# Shaping a Minibinder for a NIPSNAP Domain

A lone tryptophan, among several tyrosines and phenylalanines, marked the site on this target, a NIPSNAP domain-containing protein from Actinomycetes.

Target sequence: MITCVVEYVIDPSKIDAFERFGRRWIELVNRHGGTHHGYFLPAEGASDKALALFSFPSLAAYEEYRALFGVHPDFVEADRIRDESGCVLRYERTFMRPLLPEPPDEG

Starting minibinder: SRKITEEEFIKLGAAFYKAVKAIGDEEAVLNIVREELRKEFSEEETEAIIERLRVALERNKKSPH

A model of the two together, with the target as the first chain:
């Protein structure tokens, strides 16, 4: 399993557009072989930093998802939200090995 | 005249991305695709599809995801 970590610098005046952008990408990842762990938005401190984390079973699975960018209409529409609003000023993407807590015990 | 469908373009675009990734030469891949498209589509539709593929790959390169 591999986790993609995206660090955003956003325009704080465009936070509503960034939230719409994030909601669409959560769906896209989950529908196309990944598991999205969520977007994390400014609360206290820096007003322009956001974070997204999502995982795929392998880099190969990630590349299958990536192949749809700019091609599949749902991906094109999600890109349009970012492009029209200008909510993302820059980003940095890093792939990491997850070390996640065990799920709570359940019967 | 024959037009590419959305479903066909999605399959083509995904295959194009993978081929460029494997070969490392976008123009070489586009030339192969253009030749195949000319067998089925008009010159006008072929070039429109090629342009859509260029745009799609450019958007892919710029995406943080």

That tryptophan, Trp25, met the C-terminal tail of the 65-residue binder, while the binder's first and third helices lay against the target from Glu63 to Pro73. All structures were computed, and each edit's effect was judged from the predicted interface rather than measured. Every round began from the best design so far, the incumbent.

## Round 1: A56V

Ala56, in the binder's third helix, rested against target Gly70. With valine there, the design ranked lower, and alanine stayed. The variant could not be placed reliably on the target. A branched side chain may have been too bulky so close to the target's backbone.

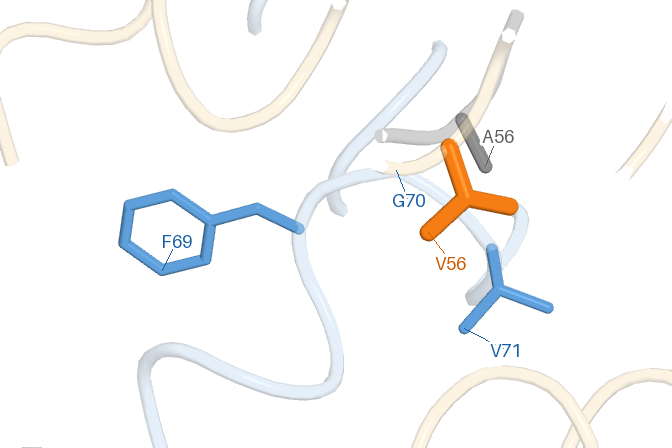
A56V is shown with the old side chain in gray, the new in orange, and target Phe69, Gly70 and Val71 in blue. Only one of the repeated predictions is pictured each time, with dashes for its possible hydrogen bonds; only those that persist from model to model count as bonds in the text.

## Round 2: S63M

In the binder's tail, Ser63 touched target Phe69 and made a backbone hydrogen bond to Arg66. Methionine was predicted to be helpful and entered the incumbent. It kept both contacts and also reached target Trp25, Phe75 and Asp79, while binder Arg59 gained a hydrogen bond to the backbone of target Gly70. The long, flexible side chain probably filled an aromatic hollow that serine had left empty.

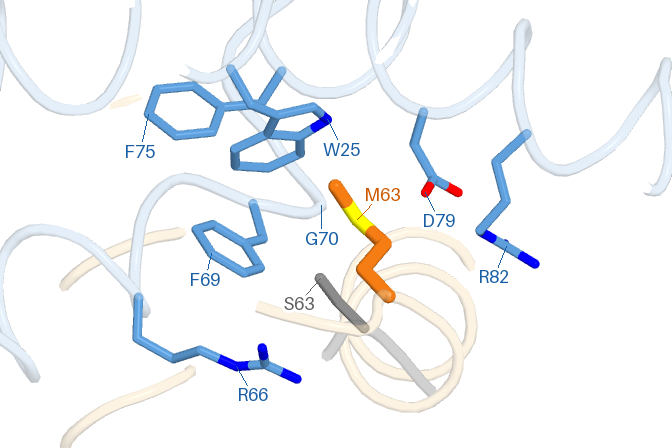
S63M is shown among target Trp25, Phe69, Phe75 and Asp79.

## Round 3: M63L

Leucine replaced the binder's new Met63, which lay against target Trp25, Phe69, Phe75 and Asp79. The result was a poorer predicted binder, so methionine remained. Leucine missed Phe75, and binder Arg59 lost its contacts with target Gly70 and Val76. Reach and shape apparently mattered as well as hydrophobicity.

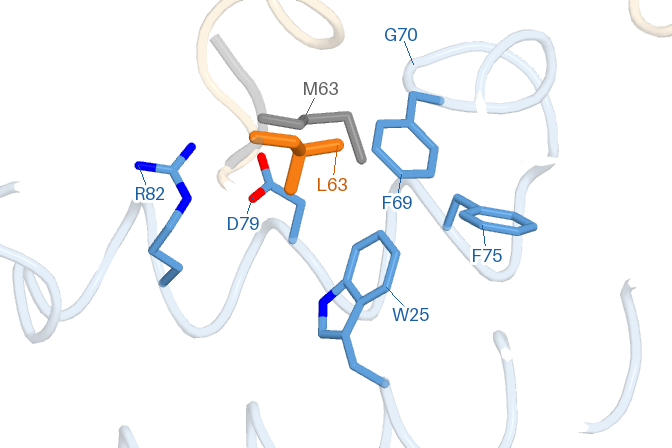
M63L is shown with target Trp25, Phe69, Phe75 and Asp79.

## Round 4: K61E

Lys61, in the binder's third helix, only grazed target Arg66. Reversing its charge was predicted to be harmless but brought no gain, and the incumbent stood. Glutamate merely brushed target Arg66 and Tyr91, forming no salt bridge despite the complementary charge.

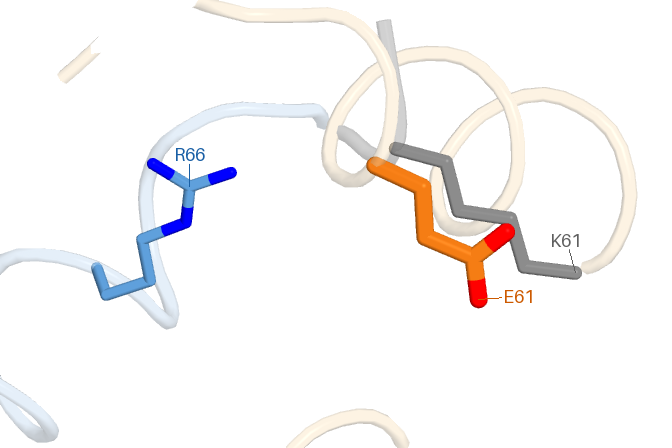
K61E is shown near target Arg66.

## Round 5: K61Q

The same binder lysine, at the fringe of target Arg66, became glutamine. The design ranked about level with the incumbent, which kept lysine. Glutamine also just skimmed target Arg66 and Tyr91. Positive, negative and neutral residues had fared alike, suggesting that charge mattered little here.

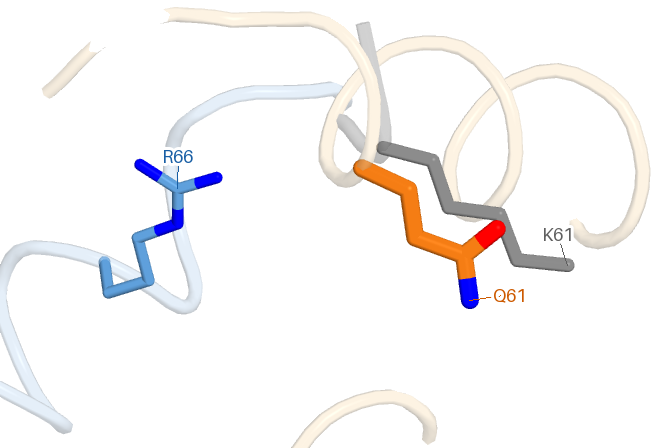
K61Q is shown beside target Arg66.

## Round 6: E45Y/K62R/H65Q

In the binder's third helix, Glu45 had no stable target contact and Lys62 grazed target Arg82. The terminal His65 hydrogen-bonded to target Tyr8 and Tyr39 and nestled among Phe21, Trp25, Phe54 and Phe69.

The variant was superior by the score, and all three edits were carried forward. Binder Tyr45 still lacked a partner, and Arg62 skimmed target Arg82 and Tyr91. Binder Gln65 lost target Phe21 but hydrogen-bonded to Tyr8 and Tyr39 through its backbone and to Tyr62 and Tyr65 through its side chain. This network plausibly helped, although no edit was tested alone.

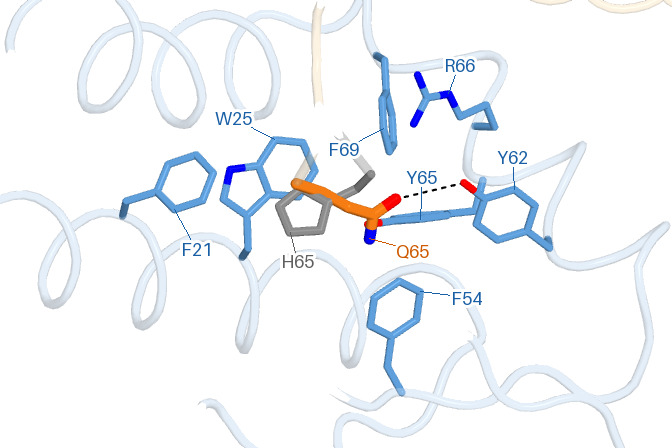
H65Q is shown among target Trp25, Phe54, Tyr62, Tyr65 and Phe69.

## Round 7: G13Y

Gly13, in the binder's first helix, made only glancing contact with target Ala67 and Val71. Tyrosine ranked far lower and was dropped. The ring pressed on both residues, but binder Ile10 lost target His72 and Pro73, and binder Ala14 lost target Ala67. The added bulk probably wedged the helix away.

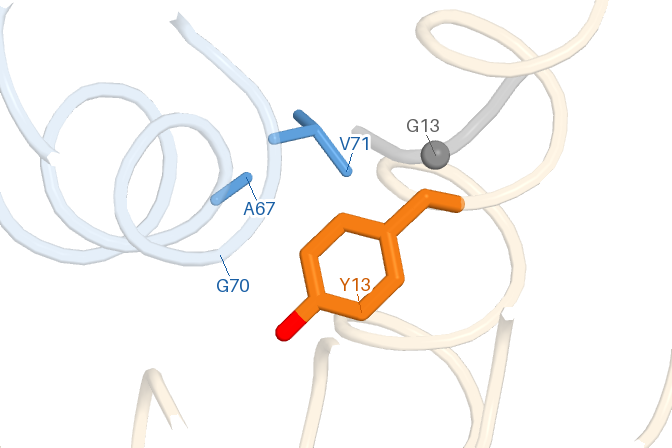
G13Y is shown facing target Ala67, Gly70 and Val71.

## Round 8: P64A

Pro64, in the binder's tail, leaned on target Arg82 and Tyr91. Alanine gave a better predicted binder, which became the incumbent. It retained only the Tyr91 contact, while the backbone hydrogen bond of binder Met63 moved from target Arg66 to Tyr91. Removing proline's constraining ring may have let the tail settle more comfortably.

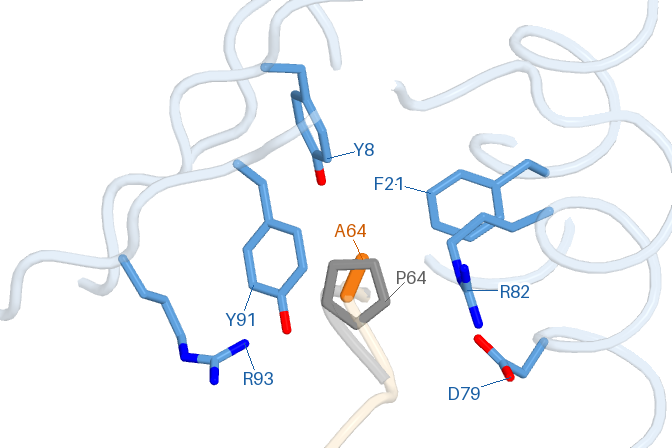
P64A is shown with target Tyr8, Arg82 and Tyr91.

## Round 9: N60W

Asn60, in the binder's third helix, hydrogen-bonded to both the backbone and side chain of target Arg66 and touched Phe69. Tryptophan was predicted to be very harmful, and asparagine stayed. No dependable arrangement of the complex emerged. An indole presumably could not mimic a compact amide that both donates and accepts hydrogen bonds.

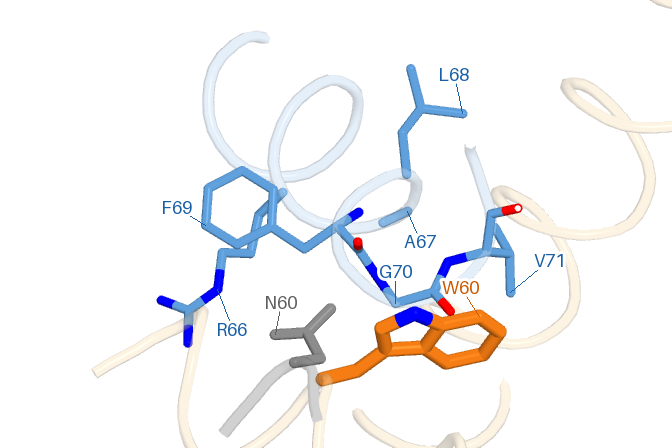
N60W is overlaid on the earlier design's pose, near target Arg66, Ala67 and Phe69.

## Round 10: A56S/K61D/Q65Y

Binder Ala56 touched target Gly70, binder Lys61 grazed target Arg66 and Tyr91, and binder Gln65 bonded to the target's tyrosine cluster. The combination was far inferior by the score and was discarded.

Ser56 and Asp61 changed the binder's contacts little. Its new terminal tyrosine reached target Arg66 and Arg93 but gave up the hydrogen bonds to target Tyr39 and Tyr65, and binder Met63 lost target Phe75. The large ring may have displaced the tail, though serine and aspartate could also have weakened the helix.

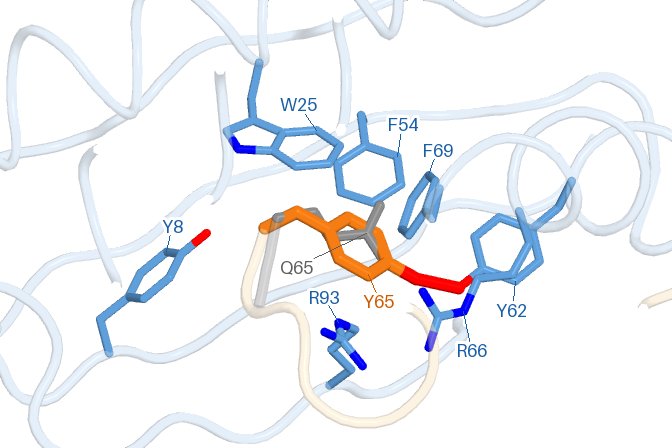
Q65Y is shown among target Tyr8, Trp25, Tyr62, Arg66 and Arg93.

## Round 11: N60L

Binder Asn60, the hydrogen-bonding partner of target Arg66, became the similarly sized leucine. This was a much poorer predicted binder and was not kept. Leucine touched target Arg66 and Phe69 without any hydrogen bonds, and the tail's own bonds rearranged. Together with N60W, this suggested that the position depended on polar chemistry as well as fit.

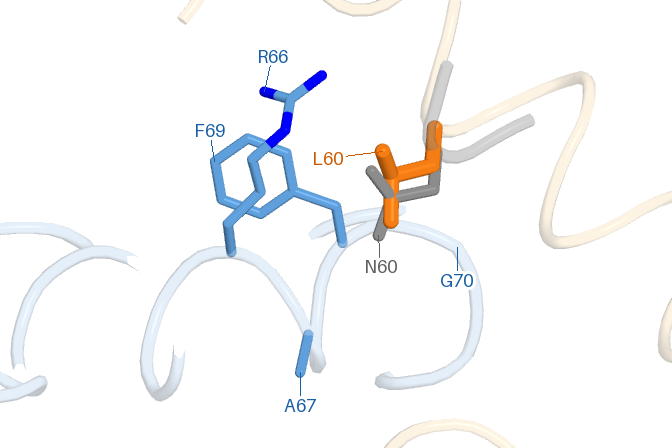
N60L is shown beside target Arg66 and Phe69.

## Round 12: K18N/A64D/Q65Y

Lys18, in the binder's first helix, formed a salt bridge with target Glu64. In the tail, Ala64 touched target Tyr91 and Gln65 engaged the tyrosine cluster. The variant ranked far lower, leaving the incumbent in place. It had no convincing docked position. The removed positive charge, the new negative charge and the larger terminal residue could each have contributed.

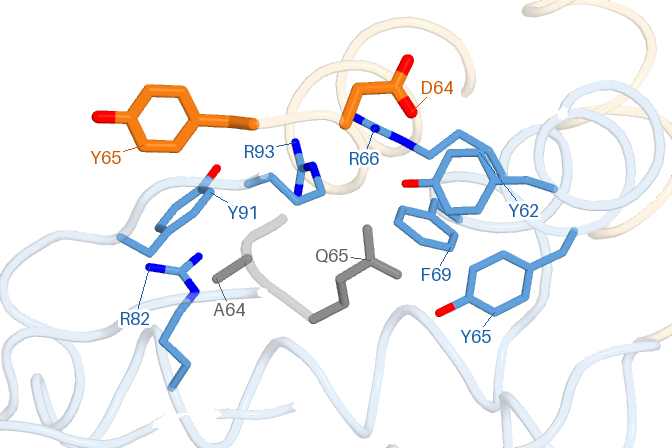
A64D/Q65Y is overlaid on the earlier design's pose, with target Tyr62, Arg66, Arg82, Tyr91 and Arg93.

## Round 13: A14F

Ala14, in the binder's first helix, sat against target Ala67. Phenylalanine was predicted to be strongly harmful, so alanine remained. The variant's placement was too uncertain to read contacts from. As at binder position 13, the facing helices probably left no room for a ring.

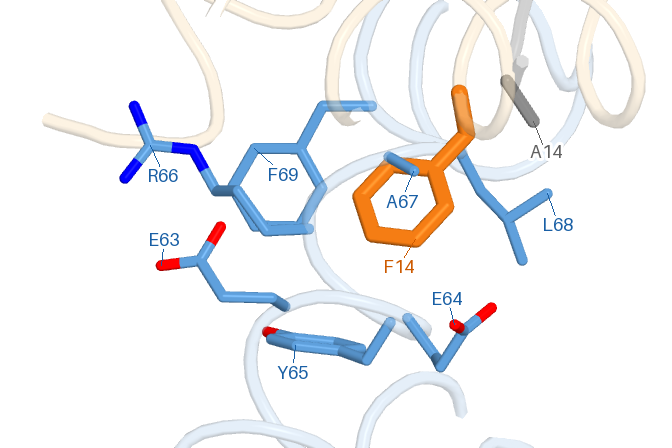
A14F is overlaid on the earlier design's pose, opposite target Glu64, Ala67 and Leu68.

## Round 14: R62W

Arg62, at the end of the binder's third helix, lightly touched target Arg82 and Tyr91. Tryptophan was inferior by the score and was set aside. It engaged those residues just as faintly, but binder Met63 lost its backbone hydrogen bond to target Tyr91. A peripheral edit may thus have acted through its neighbor.

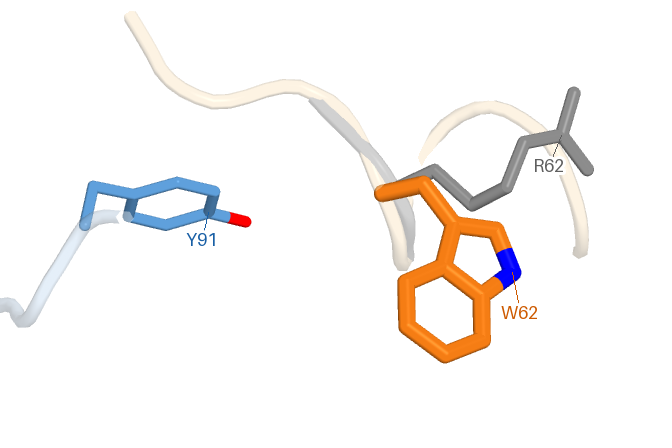
R62W is shown near target Tyr91.

## Round 15: Q65V

Binder Gln65 hydrogen-bonded to target Tyr8, Tyr39, Tyr62 and Tyr65. Valine ranked lower, and glutamine was retained. Valine lay against target Phe21, Trp25 and Phe69, with its backbone bonding to Arg66 and Arg93 instead, while binder Met63 lost target Phe75. These contacts apparently did not compensate for the lost tyrosine network.

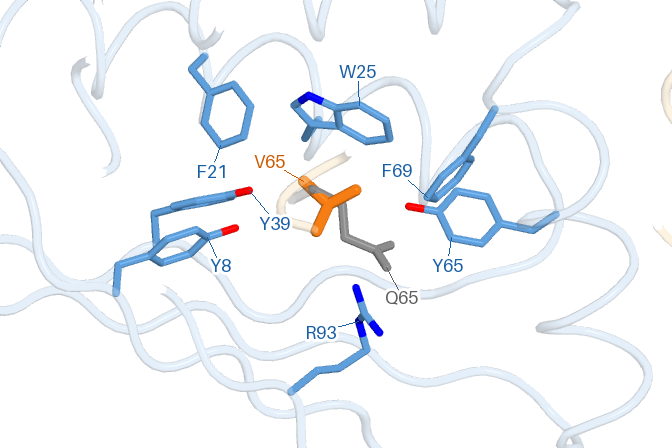
Q65V is shown among target Tyr8, Phe21, Trp25, Tyr39 and Phe69.

## Round 16: A56I

Isoleucine replaced binder Ala56 opposite target Gly70. The design was a far poorer predicted binder, and alanine stayed. Isoleucine reached target Val71 as well as Gly70, but binder Tyr17 lost its hydrogen bond to target Glu63. As with valine, branched bulk probably disturbed a close fit, though the contacts did not explain why isoleucine cost more.

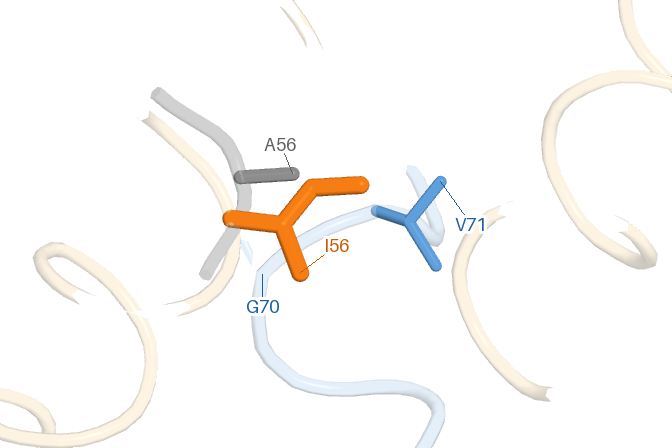
A56I is shown against target Gly70 and Val71.

## The final design

The best design emerged from round 8, carried E45Y/K62R/S63M/P64A/H65Q, and ranked far higher than the start, with a confidently predicted interface.

Final sequence: SRKITEEEFIKLGAAFYKAVKAIGDEEAVLNIVREELRKEFSEEYTEAIIERLRVALERNKRMAQ

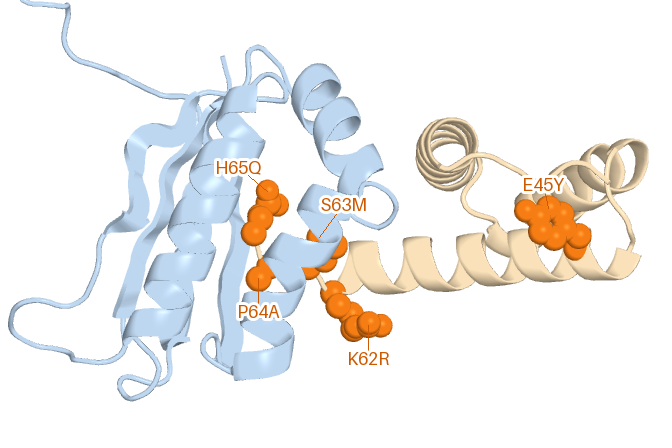
The final complex is shown with the target in pale blue, the binder in pale orange, and side chains that differ from the start as orange spheres.

## What this target wanted from a binder

The predictions favored a tail combining hydrophobic reach with hydrogen bonding: methionine at 63 against target Trp25, Phe69 and Phe75, alanine over proline at 64, and glutamine at 65 among the target's tyrosines. Just before the tail, they favored asparagine at 60, paired with target Arg66.

On the binder's helices, they favored small residues at 13, 14 and 56, facing target Ala67, Gly70 and Val71. The binder's hydrophobic Phe9 and Ile10 covered target Val71, while its Tyr17, Lys18 and Lys21 met target Glu63 and Glu64, though none of these was edited alone. Binder position 61 tolerated changes in charge.

The predictions disfavored bulk where the helices approached the target closely, hydrophobic replacements at 60, tryptophan at 62, leucine at 63 and valine at 65. Tyrosine at 65 was also suspect, but appeared only alongside other edits.